A glutamate on one of the target's helices gives this site its most distinctive feature: it offers a negative charge, and an arginine on the binder answers it with a salt bridge. The target is a response regulatory domain-containing protein from a Dehalococcoidia bacterium, and the binder is a nanobody, a single antibody domain that makes contact mostly through three loops, CDR1 to CDR3.

Target sequence: MQEQRRVLVVGRDTDDMDTVTSTLEGSGYSVTGTLHDDIAIDLAASSEFDAILMADMTQKERTELRGEVLRKQPKIKVVQAEGPESVLTLLKQALR
Starting nanobody sequence: EVQLVESGGGLVQAGGSLRLSCVASGIILGKHLTAWYRQPPGNERDWVATIYRDRTYYADSVKGRFTVSRDNAKNTLYLQMNSLEPEDTATYYCWDEYNDIWGQGTLVTVSS

Modelled complex:
Amino acid sequence: MQEQRRVLVVGRDTDDMDTVTSTLEGSGYSVTGTLHDDIAIDLAASSEFDAILMADMTQKERTELRGEVLRKQPKIKVVQAEGPESVLTLLKQALR
Amino acid sequence: EVQLVESGGGLVQAGGSLRLSCVASGIILGKHLTAWYRQPPGNERDWVATIYRDRTYYADSVKGRFTVSRDNAKNTLYLQMNSLEPEDTATYYCWDEYNDIWGQGTLVTVSS
């Protein structure tokens, strides 16, 4: 009974979000996606995630969200994606 | 046109139970994030619960007492509220993230 890795995806663009979440789910990840940082913080306070994947965000937004999420889950892996096509590679590297 | 309509609110004694419904039209629930929020009288809107796919999440204040669920055949989101406390008195709203729409709200009053 192997448990799925749990991934929180935070982004800004709905089409990119749909592509990223479908790609990760197709590779066996348990995915929750949101377009809002405050929701991501609430979710991270509510449940444990193995990784948070940040897409379509400015550097300032990523830095602020990373800080808030790490306060809730210090061991969470933080992944910053350049676009949907790189997300699997980056996530696998972060999670080994 | 996208609409969310809440129902099921009312007056209930402390310790009681109530089930809220949120019926969606113009979208199919289940693909994207939807949530329950509440606004106590004279206060700001607070997060209550979220459902994404089959994943559910709860604010600490309601964990173990509230359960969010979805009936895909009825395109309806539910909030089952058990062991209600006076502090649960609020107007309850459902929210759809992708369309950024709110329902009109349904009032829950919990008397001591």
């Amino acid at each position: 009974m192997q448990e799925q890795r749990r991934v929180l995806v935070v982004g800004r663009d709905t089409d990119d979000m749909d592509t990223v979440t479908s790609t990760l789910e197709g590779s066996g990840y348990s995915v929750t996606g949101t377009l809002h940082d405050d929701i991501a913080i609430d979710l991270a306070a509510s449940s444990e995630f193995d990784a948070i994947l940040m897409a379509d965000m400015t550097q300032k937004e990523r830095t602020e969200l990373r800080g808030e999420v790490l306060r809730k889950q210090p061991k969470i892996k933080v992944v910053q994606a350049e676009g949907p096509e790189s997300v699997l590679t980056l996530l696998k590297q972060a999670l080994r | 046109e996208v609409q969310l309509v809440e129902s099921g609110g009312g007056l209930v004694q402390a310790g009681g139970s109530l089930r809220l419904s949120c019926v969606a039209s113009g979208i199919i629930l289940g693909k994207h994030l939807t949530a329950w929020y509440r606004q106590p009288p004279g206060n700001e809107r607070d997060w209550v619960a979220t459902i994404y796919r089959d994943r559910t999440y709860y604010a600490d204040s309601v964990k173990g007492r509230f359960t969010v669920s979805r009936d895909n055949a009825k395109n309806t989101l539910y909030l089952q509220m058990n062991s209600l406390e006076p502090e649960d008195t609020a107007t309850y709203y459902c929210w759809d993230e992708y369309n950024d729409i709110w329902g009109q709200g349904t009032l829950v009053t919990v008397s001591s």

Residues are numbered sequentially along each chain. The glutamate is target Glu25, and its partner is binder Arg53 in CDR2. Nothing here is measured: the structures are predicted, and each change in binding is a computational model's judgement of those predicted interfaces. The design to beat is called the template. A variant replaces it only when its predicted binding is better; otherwise the template stays as it is.

Give me a call on p.Tyr52Asn, in CDR2 of the starting design: keep, cut, or indifferent?

Cut; predicted binding worsens by a large margin. In the template, Tyr52 lies against Val31, Thr32 and Gly33 on a target strand. The model finds no reliable placement for Asn52, so its contacts can't be read. Asparagine is smaller and has no aromatic ring, which probably leaves this surface poorly covered.

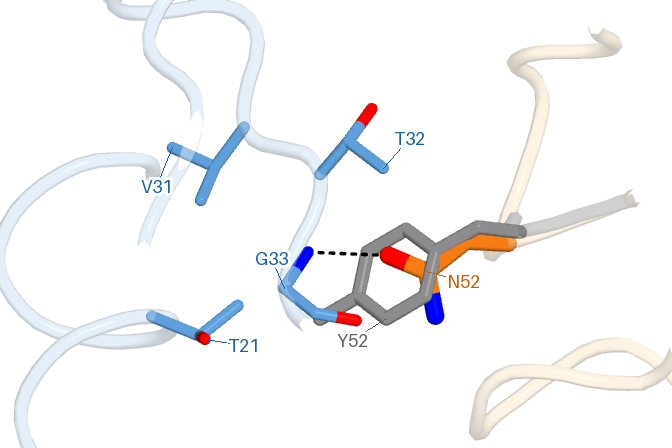
Close-up of p.Tyr52Asn, with the old side chain gray, the new one orange, and target residues Thr21, Val31, Thr32 and Gly33 blue. Each close-up shows one of several predicted models, with close polar atoms joined by dashes; the text counts only contacts that most of the models share.

Can you please tell me, is the p.Tyr57Arg and p.Tyr58Leu variant, with both substitutions in CDR2, better, worse, or the same as the template for binding the target?

Worse, and by a wide predicted margin. Tyr57 hydrogen-bonds to Thr32 and also touches Leu43, Ser47 and Phe49, while Tyr58 uses its backbone to hydrogen-bond to Ser46. Neither new residue is placed with confidence. Swapping an aromatic ring for a charged chain beside Leu43 and Phe49 may be the costly step, but the two substitutions are not separated.

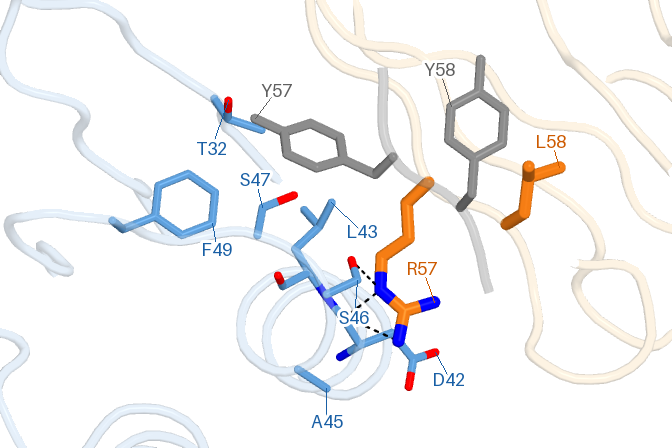
Close-up of p.Tyr57Arg and p.Tyr58Leu, with target residues Thr32, Asp42, Leu43, Ala45, Ser46, Ser47 and Phe49.

What's the verdict on p.Arg55Tyr in CDR2 together with p.Tyr98Leu in CDR3?

Unfavourable, with far weaker predicted binding. Tyr55 keeps what Arg55 had, a hydrogen bond to Ser30 and contact with it. Leu98 still touches Thr14 but loses Tyr98's hydrogen bonds to Asp18 and to the backbone of Thr14, along with its contact to Leu35. Those losses point the right way, yet they don't clearly explain so large a drop, and the pair can't be split.

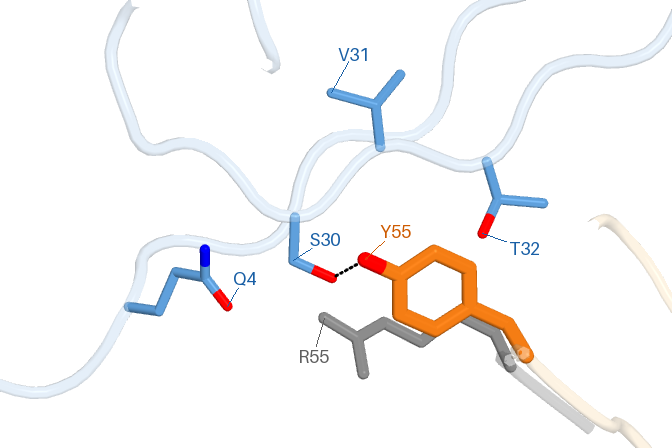
Close-up of p.Arg55Tyr, with target residues Gln4, Ser30, Val31 and Thr32.

Would the p.Arg53Lys variant, changed in CDR2, outcompete the template for the target?

Plausibly not; the prediction has them evenly matched. Arg53 forms the salt bridge with Glu25, and Lys53 forms it too, while also resting against the same glutamate. Both side chains are positively charged, which probably explains why the exchange costs nothing.

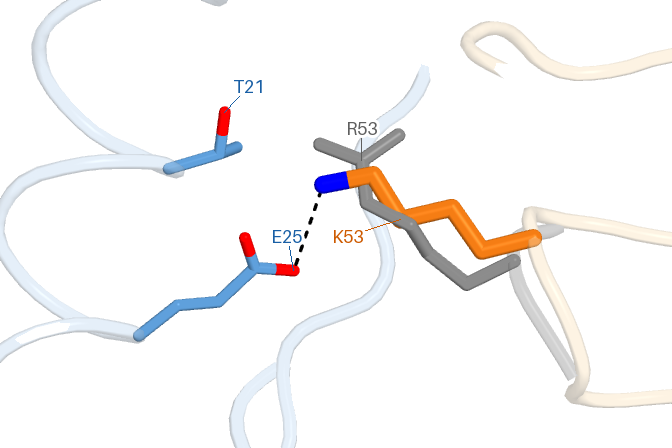
Close-up of p.Arg53Lys, with target residues Thr21 and Glu25.

Give me a call on p.Tyr52Lys in CDR2: keep, cut, or indifferent?

Cut; predicted binding again falls a long way. Tyr52's place against Val31, Thr32 and Gly33 goes to a lysine that the model can't position reliably. Lysine is long enough to reach but flexible and charged, so it is likely a poor stand-in for a flat aromatic ring.

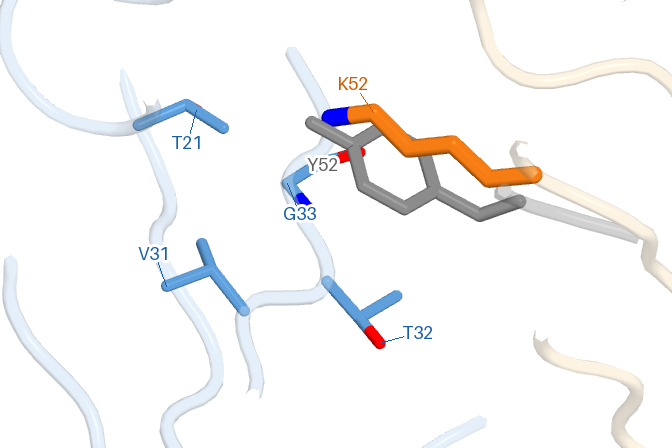
Close-up of p.Tyr52Lys, with target residues Thr21, Val31, Thr32 and Gly33.

Can you please tell me, is the variant carrying p.Leu33Tyr in CDR1 and p.Tyr52Ala in CDR2 better, worse, or the same as the template?

Much worse, by prediction. Leu33 sits against Ile39 on a target helix, and Tyr52 against the strand. Neither replacement gets a dependable position. Alanine removes the whole ring at 52, which may be enough to cause the loss, but the share due to Tyr33 remains unknown.

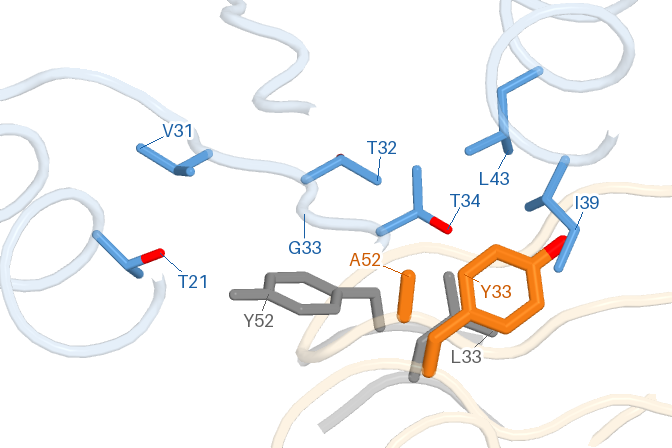
Close-up of p.Leu33Tyr and p.Tyr52Ala, with target residues Thr21, Val31, Thr32, Gly33, Thr34, Ile39 and Leu43.

What's the verdict on p.Tyr57Glu in CDR2 combined with p.Glu97Val in CDR3?

Unfavourable: the predicted loss of binding is large. Glu97 is a busy residue, with hydrogen bonds to Thr34, His36 and the backbone of Leu35. Valine's side chain can't form any of these, and Glu57 gives up the ring that touches Leu43 and Phe49. Either change could plausibly hurt; with both side chains uncertain in the model, blame can't be divided.

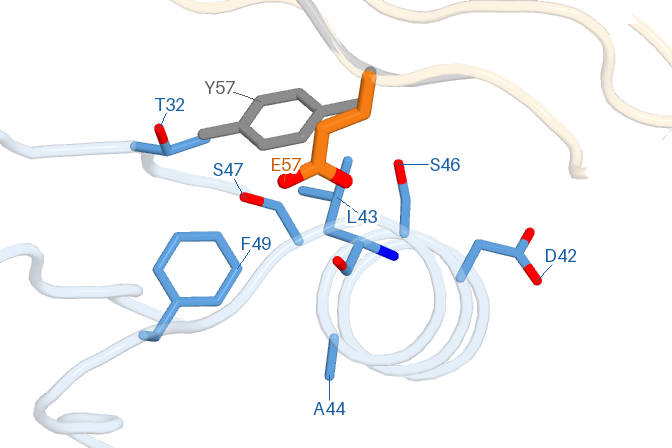
Close-up of p.Tyr57Glu, the variant laid onto the earlier design's pose, with target residues Thr32, Asp42, Leu43, Ala44, Ser46, Ser47 and Phe49.

Would a variant with p.Thr50Ile and p.Tyr52Lys, both in CDR2, outcompete the template?

No, plausibly it would lose, and heavily. Thr50 touches Leu43 in the template, but neither Ile50 nor Lys52 is confidently placed. Lys52 alone is already predicted to be far worse, so it may account for the result here. What Ile50 adds can't be told.

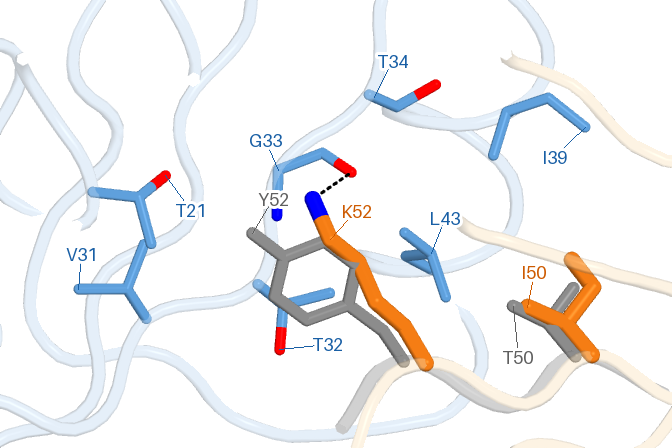
Close-up of p.Tyr52Lys and p.Thr50Ile, with target residues Thr21, Val31, Thr32, Gly33, Thr34, Ile39 and Leu43.

Give me a call on p.Arg55Gln in CDR2 with p.Tyr98Lys in CDR3: keep, cut, or indifferent?

Indifferent; predicted binding is about flat. Gln55 retains the hydrogen bond to Ser30. Lys98 still touches Thr14 but loses Tyr98's hydrogen bonds, and Glu97 loses its own to His36. A polar side chain at 55 probably suits Ser30 without needing a charge, though a gain at one position could be hiding a loss at the other.

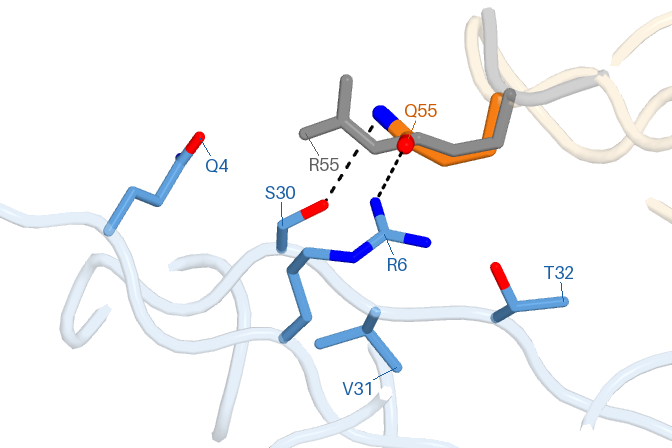
Close-up of p.Arg55Gln, with target residues Gln4, Arg6, Ser30, Val31 and Thr32.

Can you please tell me, is the p.Thr50Ile and p.Tyr52Leu variant, again in CDR2, better, worse, or the same as the template?

Far worse, the model predicts. Leu52 is greasy like part of tyrosine but not aromatic, and its position is as unsettled as that of Ile50. This fits the idea that position 52 needs a ring rather than just an oily side chain, but Ile50 could share the blame.

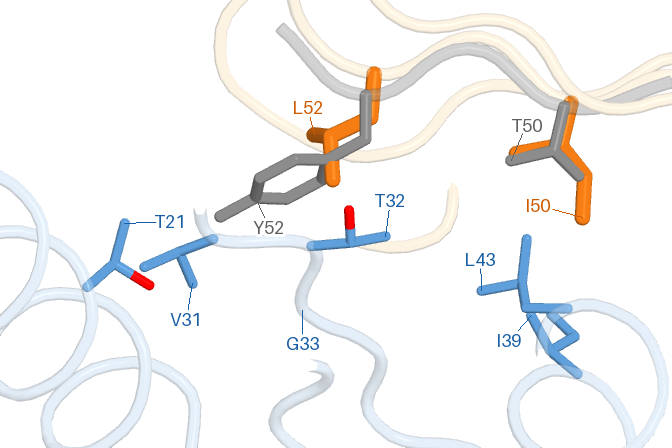
Close-up of p.Tyr52Leu and p.Thr50Ile, with target residues Thr21, Val31, Thr32, Gly33, Ile39 and Leu43.

What's the verdict on p.Arg55Asn in CDR2?

Favourable: predicted binding improves, and this variant becomes the template. Asn55 keeps the hydrogen bond to Ser30 and adds others to Thr32 and the backbone of Val31, while Leu33 loses its contact with Ile39. A short, polar amide probably matches this hydrogen-bonding stretch of strand better than a long charged chain.

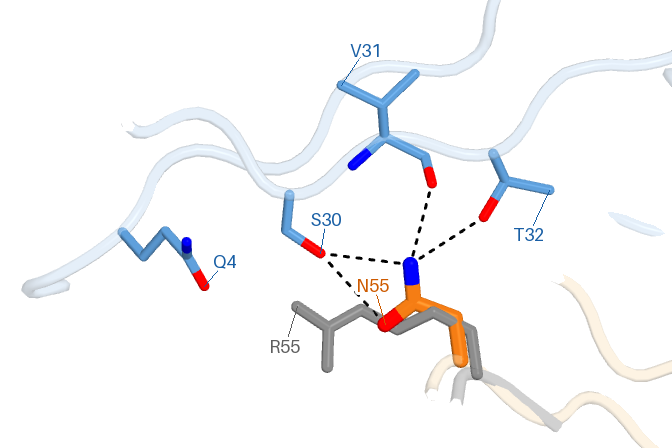
Close-up of p.Arg55Asn, with target residues Gln4, Ser30, Val31 and Thr32.

Would a variant adding p.Tyr52Phe and p.Tyr57His, both in CDR2, outcompete the new template?

Yes, plausibly it would; predicted binding is better, and both substitutions are carried forward. Phe52 keeps the strand contacts and also reaches Thr21. His57 keeps Tyr57's contacts and gains a hydrogen bond to Ser47. Elsewhere, Leu33 regains Ile39, Arg53 hydrogen-bonds to Thr21 and Asp60 touches Ser46, while Thr50 loses Leu43 and Asn55 loses its bond to Thr32. Both new side chains are aromatic, which likely helps them fit, but this variant alone can't say which one brings the gain.

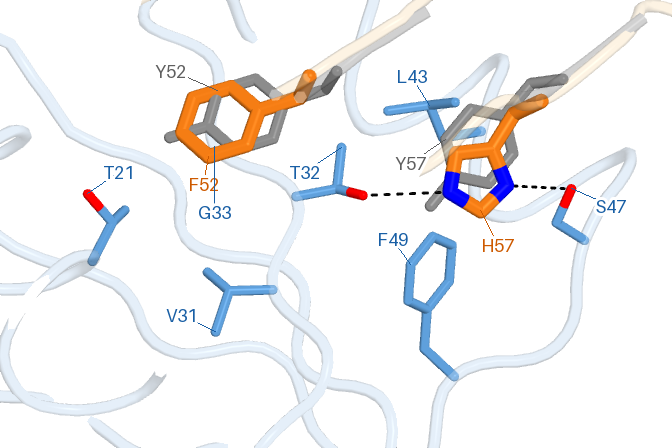
Close-up of p.Tyr57His and p.Tyr52Phe, with target residues Thr21, Val31, Thr32, Gly33, Leu43, Ser47 and Phe49.

Give me a call on p.Tyr98Phe in CDR3: keep, cut, or indifferent?

Indifferent; binding is predicted to stay about level. In the current template Tyr98 only touches Thr14, and Phe98 does the same. The substitution removes just a hydroxyl group, which by now has no hydrogen bond to the target to lose.

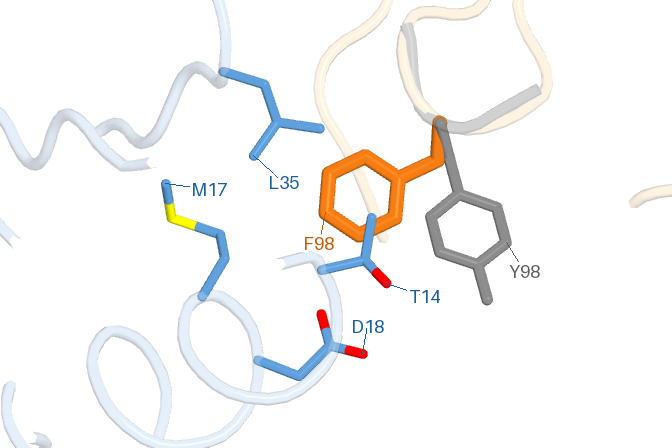
Close-up of p.Tyr98Phe, with target residues Thr14, Met17, Asp18 and Leu35.

Can you please tell me, is the p.Asp100Asn variant, changed in CDR3, better, worse, or the same as the template?

About the same, by prediction. Neither Asp100 nor Asn100 has a lasting contact with the target. Removing a negative charge there probably matters little because nothing on the target depends on it.

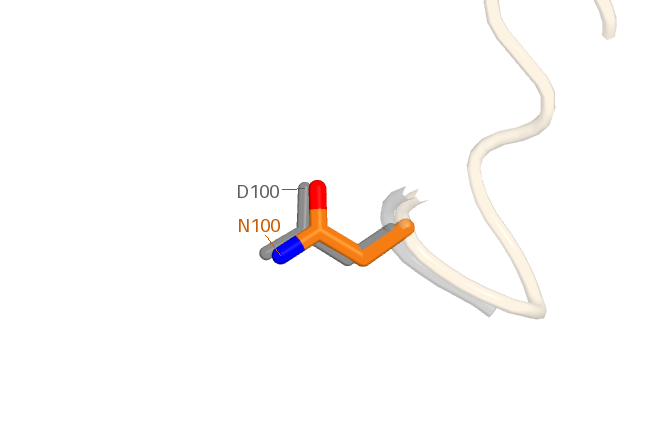
Close-up of p.Asp100Asn, where no target residue is close enough to be drawn.

What's the verdict on p.Arg53Gln in CDR2?

Neutral. Predicted binding is roughly unchanged. Arg53 now hydrogen-bonds to Thr21 as well as pairing with Glu25; Gln53 only rests against Glu25. An uncharged side chain can't form the salt bridge, so that bridge, eye-catching as it is, seems to contribute little overall.

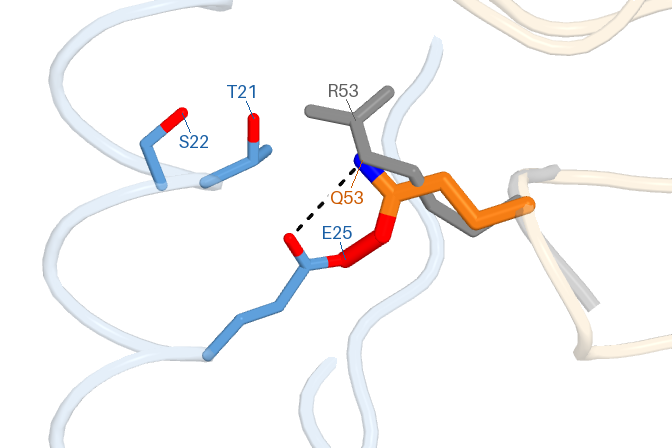
Close-up of p.Arg53Gln, with target residues Thr21, Ser22 and Glu25.

Would the p.Phe52Tyr variant, which restores the original CDR2 residue, outcompete the template?

Plausibly not; they look evenly matched in the model. Tyr52 keeps all of Phe52's contacts and adds a hydrogen bond to Thr21, while Arg53 gives up its own bond to Thr21 and merely touches it. Either ring seems to serve. Since tyrosine does as well here with His57 present, the earlier paired gain probably owes more to His57 than to Phe52.

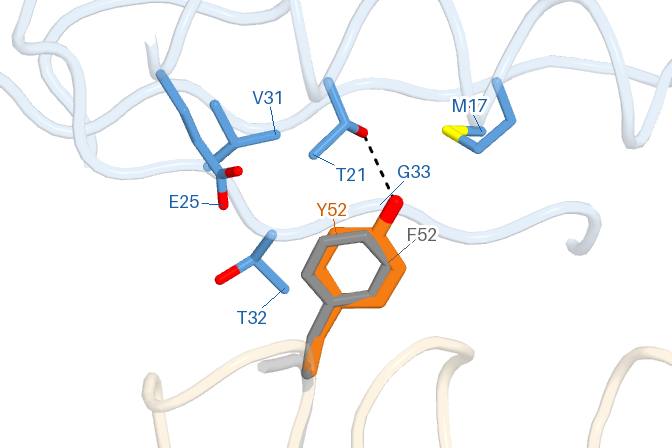
Close-up of p.Phe52Tyr, with target residues Met17, Thr21, Glu25, Val31, Thr32 and Gly33.

Give me a call on p.Leu33Glu in CDR1 with p.Ala59Phe in CDR2: keep, cut, or indifferent?

Cut; the predicted loss is large. Leu33 touches Thr34 and Ile39, while Ala59 makes only marginal contact with Ser46. Neither replacement is placed reliably. A charged glutamate is probably a bad match for Ile39, but the bulky Phe59 may also do harm.

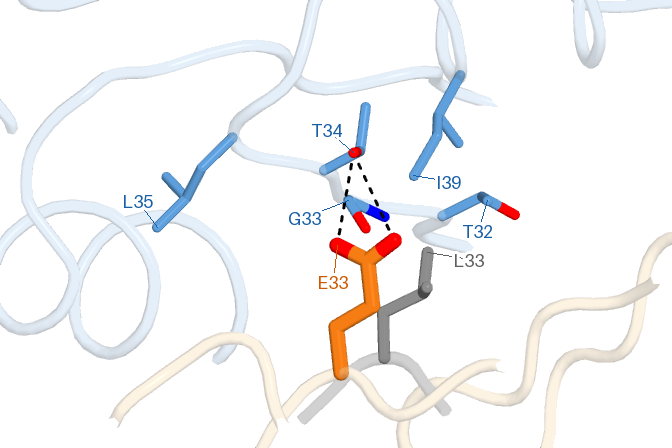
Close-up of p.Leu33Glu, with target residues Thr32, Gly33, Thr34, Leu35 and Ile39.

Can you please tell me, is the p.Glu97Pro variant, changed in CDR3, better, worse, or the same as the template?

Worse, by a large predicted margin. Glu97's side-chain hydrogen bonds to Thr34, His36 and the backbone of Leu35 disappear. Pro97 has a backbone hydrogen bond to His36 and touches His36 and Ile39. Leu33 also loses Thr34, and Tyr58 loses its backbone bond to Ser46. Proline's side chain can't hydrogen-bond, which likely explains much of the drop.

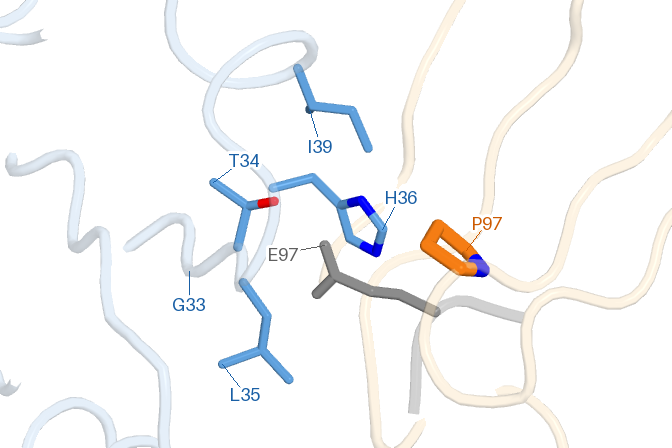
Close-up of p.Glu97Pro, with target residues Gly33, Thr34, Leu35, His36 and Ile39.

What's the verdict on p.Trp95Tyr in CDR3?

Neutral. The model sees binding as about equal. Trp95 lies against His36 and Ile39; Tyr95 instead hydrogen-bonds to His36, while Glu97 loses its bond to that same histidine. One polar contact replacing another may be why the balance holds.

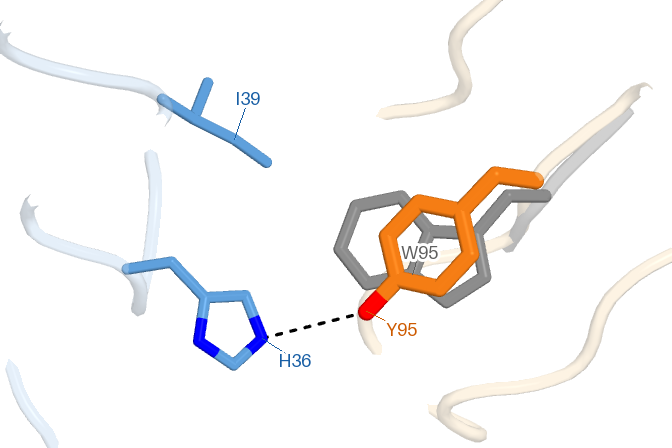
Close-up of p.Trp95Tyr, with target residues His36 and Ile39.

So which design finishes best? It is the starting nanobody with p.Arg55Asn, p.Tyr52Phe and p.Tyr57His, predicted to bind far better than the start.

Final nanobody sequence: EVQLVESGGGLVQAGGSLRLSCVASGIILGKHLTAWYRQPPGNERDWVATIFRDNTHYADSVKGRFTVSRDNAKNTLYLQMNSLEPEDTATYYCWDEYNDIWGQGTLVTVSS

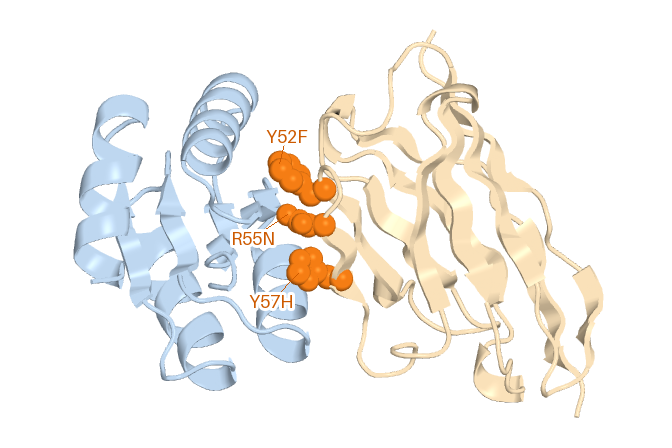
The whole final complex, with the target pale blue, the binder pale orange, and the side chains that differ from the start shown as orange spheres.

What, then, does this target want from a binder? The predictions favor an aromatic ring at position 52, against Val31, Thr32 and Gly33: phenylalanine and tyrosine serve equally, while asparagine and lysine alone fail badly. Alanine and leucine fail too, though only in company. At 55 they favor a short polar side chain, asparagine, for Ser30 and the backbone of Val31. At 57 they favor histidine, which combines a ring for Leu43 and Phe49 with hydrogen bonds to Thr32 and Ser47; arginine and glutamate appear only in poor paired variants.

Glu97 is best kept for its hydrogen bonds to Thr34, Leu35 and His36, and proline there is best avoided. Leu33 is probably best left greasy beside Ile39, though both of its replacements were tested alongside other changes. Other positions are more forgiving. Position 53 accepts arginine, lysine or glutamine, 95 accepts tryptophan or tyrosine, and 98 accepts tyrosine or phenylalanine. Is the striking salt bridge to Glu25 the key to this site, then? The predictions suggest not: the aromatic and hydrogen-bonding contacts along the strand and its neighbouring loops appear to matter more.